Client: The target is the PvuRts1 I-like SET and RING associated domain-containing protein from Spiroplasma.

Target sequence: MEKELIKLSDKDDISYELISEIIYKYFTHDGKNILKGSDYRINNNQRVWFINFAHIKKIKQIIEKEKYAIYPSDDLNEIFLFNDTLSQKMLEQKYEKLNNNDEIIVFAKFKDNSKYEGYKFIGIFSLQGKVNKKPNHLLFKKIKNDFILRKGK

Starting minibinder: SLLDKLKKMTKKERKEFFEKVADKETAEDKDTMMPQELRDAKDIYVNQLMGLALRAIQEDEAAEQ

Consultant: Every structure and binding outcome here is a prediction drawn from a modelled interface, with nothing measured.

Client: The binder's N47, in helix 3, hydrogen-bonds to the backbone of target E17 and I19 and rests against L18 and I19. What does N47D do to affinity?

Consultant: It lowers predicted affinity sharply, and no reliable binding pose emerges. Aspartate has nearly the same shape, but it adds a charge and lacks the amide's hydrogen-bond donor, so it probably cannot pair with that backbone in the same way.

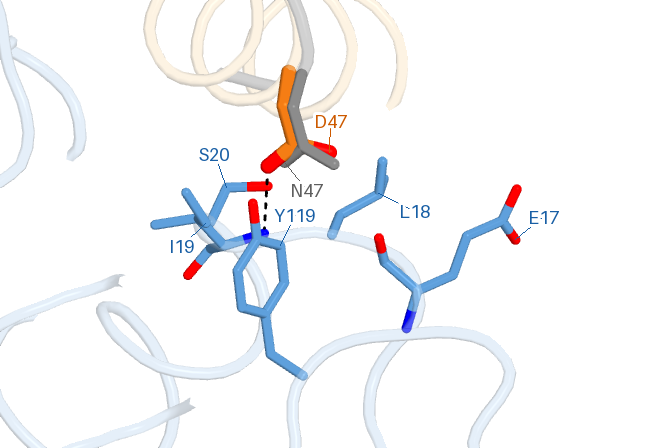
N47D beside target E17, L18, I19, S20 and Y119, with the old side chain gray, the new one orange and target residues blue. In every panel, a dashed line is a polar contact in that particular model; the discussion ignores those that don't recur across predictions.

Client: Binder G51 grazes target L18 and S20, while binder R55 lies against target Y24. What's the binding outcome of G51S+R55L?

Consultant: A large predicted reduction, leaving the binder's placement uncertain. Serine may crowd a close approach, or leucine may fail to reach Y24, but the two effects cannot be separated.

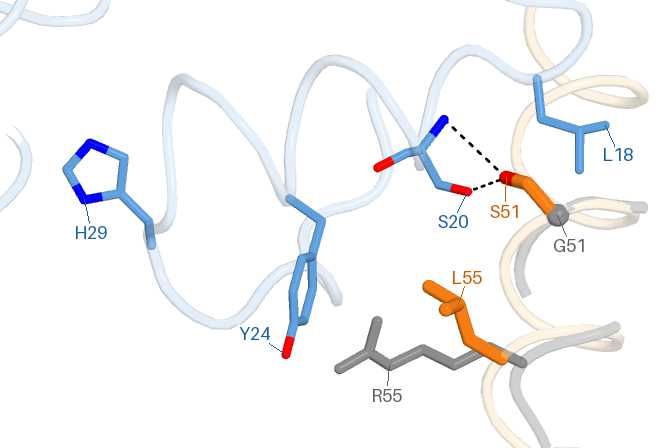
G51S+R55L with target L18, S20, Y24 and H29.

Client: Back at binder N47, with its bonds to the target backbone, say whether N47Q hurts or helps.

Consultant: It hurts predicted binding badly, and the model settles on no dependable pose. Glutamine keeps the amide but is one carbon longer, which suggests that the site needs the amide at asparagine's exact reach.

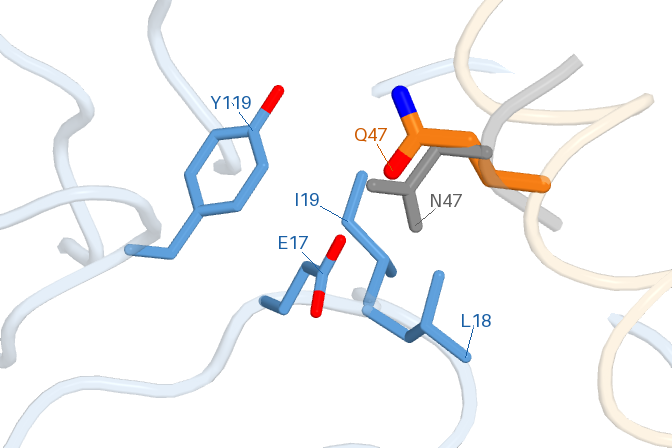
N47Q with target E17, L18, I19 and Y119.

Client: Binder Y45 leans on target K36. Does the Y45D variant show enhanced affinity over the parent?

Consultant: No, predicted affinity is greatly diminished, with no trustworthy pose. An acid beside a lysine sounds attractive, but the ring probably supplies a broad surface for the lysine's hydrocarbon stem that aspartate cannot replace.

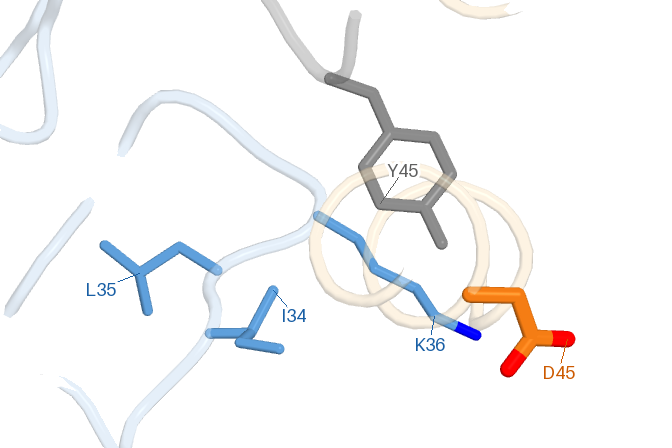
Y45D, laid onto the parent's pose, with target I34, L35 and K36.

Client: Binder E37 touches target Y68 and L81, hydrogen-bonds to N83 and Y95, and forms a salt bridge with K94. How does the E37W variant compare with the parent?

Consultant: It matches the parent closely in predicted affinity and is not kept. Tryptophan retains only Y68, and the pose shifts. Binder Q36 trades target Y68 and K94 for a backbone hydrogen bond to E66, while binder Q48 gains one to the backbone of target I34. These may compensate, or glutamate's polar contacts may be worth little.

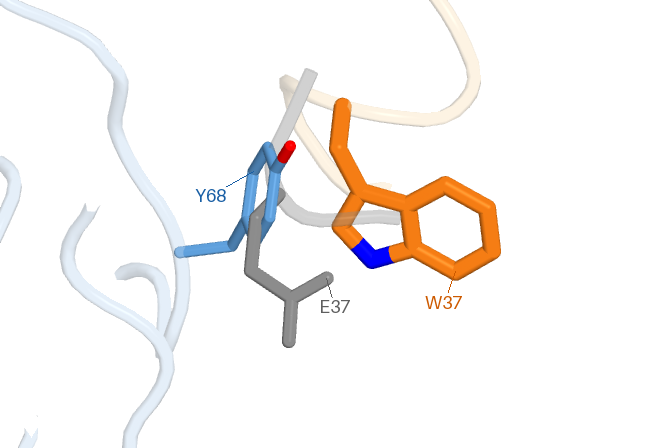
E37W with target Y68, the old binder laid onto the new pose.

Client: Binder I44 sits against target I19 and Y119. Which binds more tightly, the I44V variant or the parent?

Consultant: Neither; they look equivalent in the predictions, so I44 stays. Valine only skims those residues and target G37, S38 and N52, and binder Q36 loses its bond to target K94. The site seems to tolerate a slightly smaller nonpolar group.

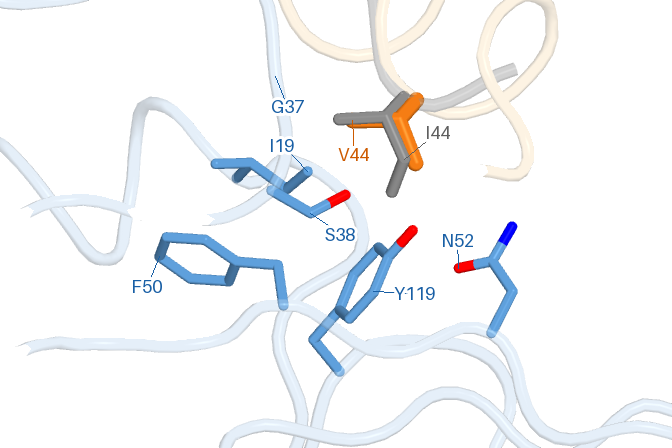
I44V with target I19, G37, S38, F50, N52 and Y119.

Client: Binder L54, in helix 3, just brushes target L18. What does L54Q do to affinity?

Consultant: It raises predicted affinity greatly, and this variant becomes the parent. Glutamine also hardly reaches L18, but the pose shifts. Binder M34 moves from target S38 to Y68 and T85, and the backbone of binder E25 bonds to target K36, while a bond to target K94 and a contact with L81 go. The local contact doesn't explain the gain; perhaps a polar residue at this edge favors a better seating.

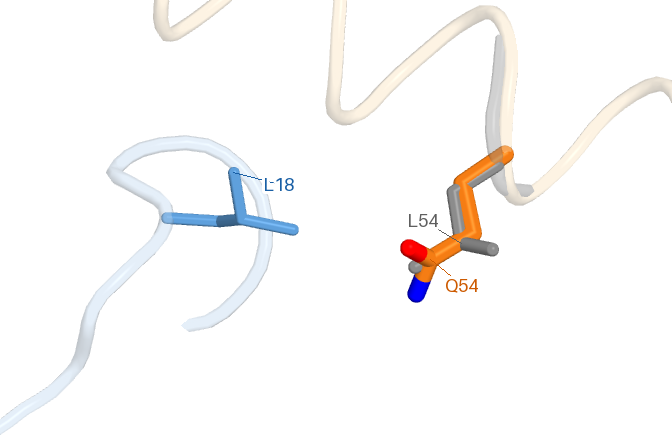
L54Q with target L18.

Client: Binder D40, in helix 3, rests on target N52. What's the binding outcome of D40L?

Consultant: A large predicted reduction. Leucine contacts target Y68 instead, and binder D43 loses both its hydrogen bond to target N52 and its salt bridge with K109. A greasy side chain probably disrupts this polar patch.

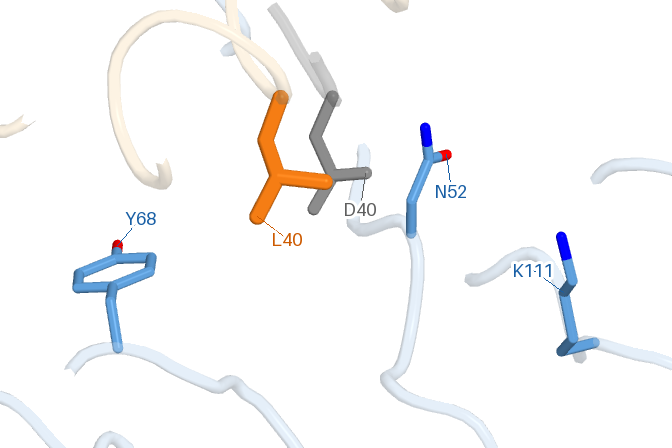
D40L with target N52, Y68 and K111.

Client: Binder E28, in helix 2, has no lasting target contact, and binder M34, in a loop, meets target K67, Y68 and T85. Say whether E28K+M34P hurts or helps.

Consultant: It helps predicted binding, and both edits join the parent. Proline keeps methionine's partners, K28 still finds no steady partner, and binder E25 loses its bond to target K36. Proline may stiffen the loop before helix 3, though the charge reversal could also contribute.

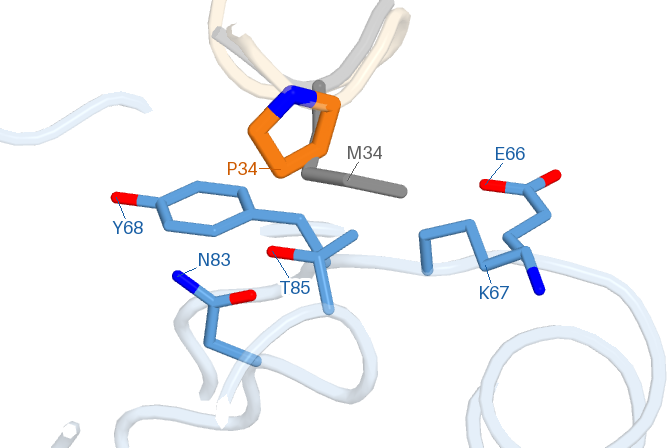
M34P with target E66, K67, Y68, N83 and T85.

Client: Binder Q48 touches target I19 and hydrogen-bonds to Y40 and the backbone of G37. Does the Q48I variant show enhanced affinity over the parent?

Consultant: Yes, predicted affinity is enhanced, and Q48I is carried forward. Isoleucine gives up both hydrogen bonds and keeps the I19 contact. Those bonds may scarcely have repaid the cost of taking an amide out of water, whereas a nonpolar side chain suits I19.

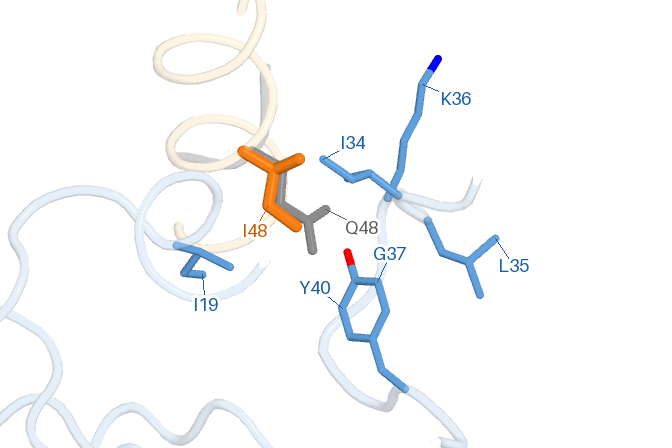
Q48I with target I19, I34, L35, K36, G37 and Y40.

Client: In this parent, binder N47 still bonds to the backbone of target E17 and I19. How does the N47D variant compare now?

Consultant: It falls far short of the parent in predicted affinity, again without a credible pose. The gains elsewhere apparently cannot make up for losing this amide.

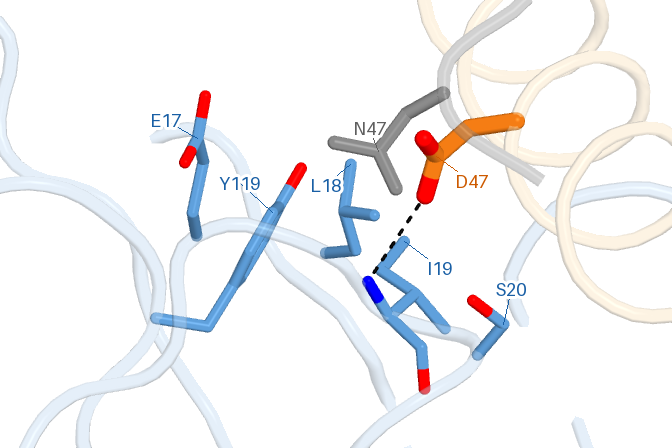
N47D with target E17, L18, I19, S20 and Y119.

Client: Binder P34 lies against target Y68 and T85. Which binds more tightly, the P34D variant or the parent?

Consultant: The parent is predicted to. Aspartate keeps both partners and adds target K67, but binder D40 slips off target N52. Proline's restraint on the loop may be worth more than an acid near that lysine.

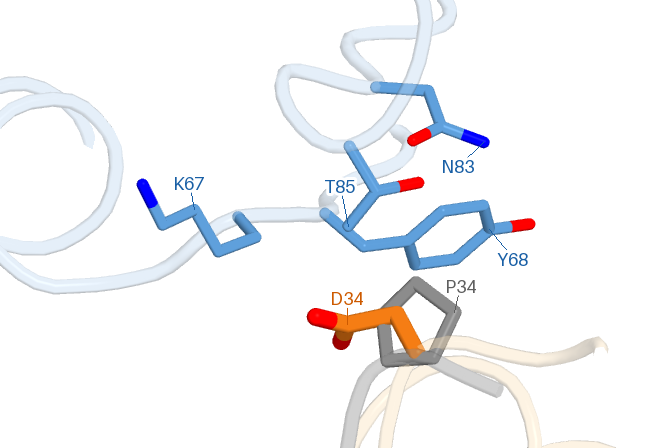
P34D with target K67, Y68, N83 and T85.

Client: What does P34L, replacing that same proline against target Y68 and T85, do to affinity?

Consultant: It lowers predicted affinity. Leucine touches the same residues, so the contacts don't explain the drop. With both a charged and a nonpolar replacement falling behind, proline's rigid ring is the likelier advantage.

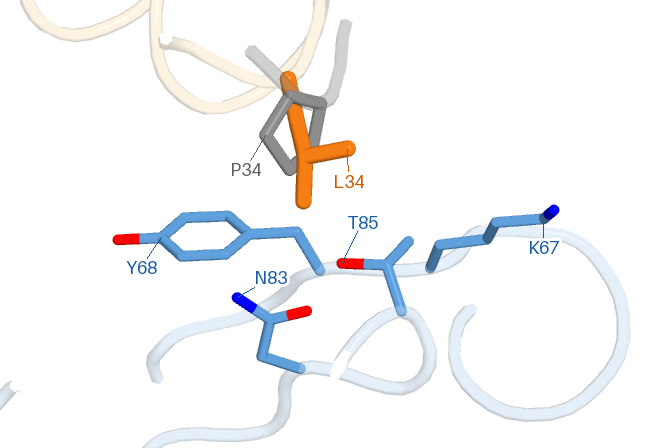
P34L with target K67, Y68, N83 and T85.

Client: Binder N47 holds the backbone of target E17 and I19, and binder I48 touches I19. What's the binding outcome of N47D+I48H?

Consultant: A large predicted reduction. D47 exchanges the backbone bonds for a salt bridge with target K109. H48 contacts target I19, S20, I23 and L35, and hydrogen-bonds to Y40 and the L35 backbone. Binder I44 gains target F50, while binder D40 loses target N52. N47D is damaging enough alone to account for the result, so histidine's own effect is unknown despite its many contacts.

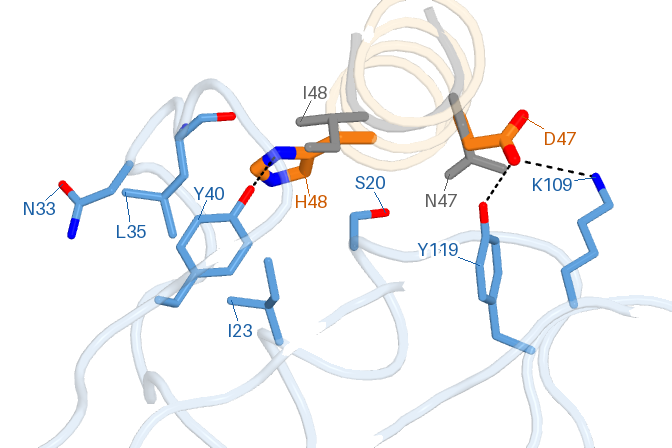
N47D+I48H with target S20, I23, N33, L35, Y40, K109 and Y119.

Client: With binder I48 on target I19 and binder R55 on target Y24, say whether I48S+R55W hurts or helps.

Consultant: It hurts predicted binding. Serine leaves I19 for target K36, while tryptophan keeps Y24 and adds target G31. Losing the nonpolar contact with I19 is a plausible cause, but the bulky tryptophan may share the blame.

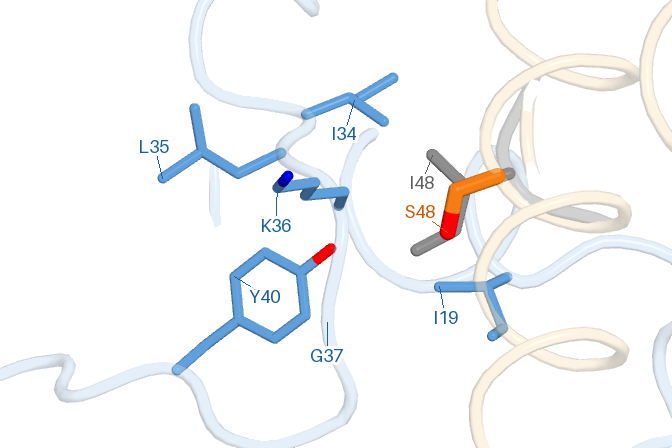
I48S with target I19, I34, L35, K36, G37 and Y40.

Client: Binder P34 meets target Y68 and T85, and binder I44 now sits against target I19, S38 and N52. Does the P34Y+I44T variant show enhanced affinity over the parent?

Consultant: No, predicted affinity is greatly diminished. Tyrosine adds target E66 and K67, and threonine keeps I19 and S38 and hydrogen-bonds to N52, which binder D40 no longer touches. A looser loop, a hydroxyl near nonpolar I19, or both could be responsible.

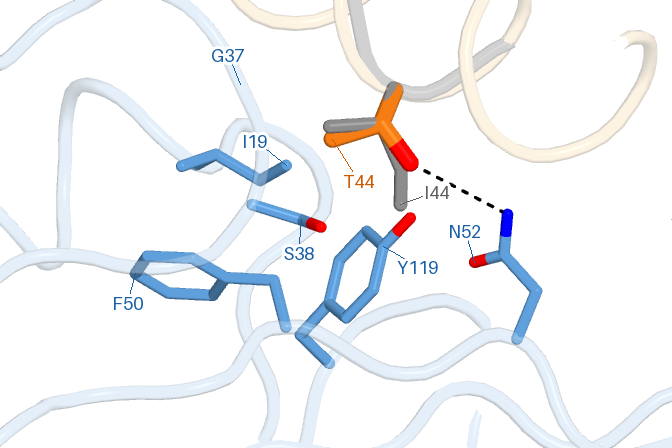
I44T with target I19, G37, S38, F50, N52 and Y119.

Client: Which design is best overall?

Consultant: The one carrying E28K+M34P+Q48I+L54Q. It is predicted to bind far better than the start, and its interface is modelled with confidence.

Final sequence: SLLDKLKKMTKKERKEFFEKVADKETAKDKDTMPPQELRDAKDIYVNILMGLAQRAIQEDEAAEQ

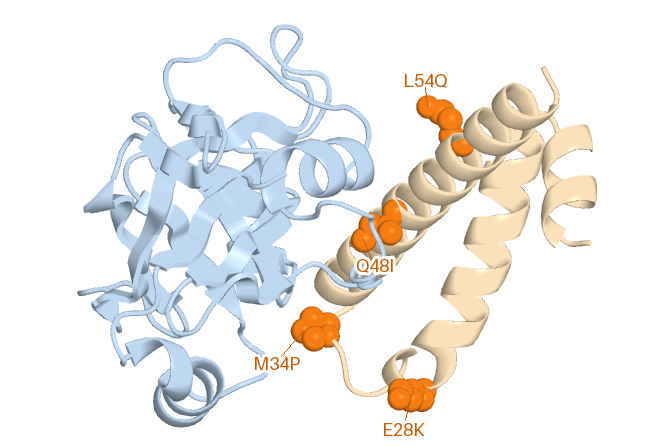
The whole final complex, with the target pale blue, the binder pale orange and side chains that differ from the start as orange spheres.

Client: What does this target want from a binder?

Consultant: The predictions favor an interface carried by helix 3 and the loop before it. The clearest preference is asparagine at binder position 47, bonded to the backbone of target E17 and I19. Around it, they favor nonpolar side chains at 44 and 48 against target I19, tyrosine at 45 against target K36, and aspartate at 40 beside target N52. Proline suits position 34, against target Y68 and T85, and glutamine beats leucine at 54 despite minimal contact. Binder G51 and R55 are best retained, though the evidence comes only from paired edits, while position 37 tolerates even tryptophan.

They disfavor aspartate or glutamine at 47, aspartate at 45, leucine at 40, and aspartate or leucine at 34. Extra contacts alone are a poor guide, since predicted binding can fall as hydrogen bonds appear and rise as they go.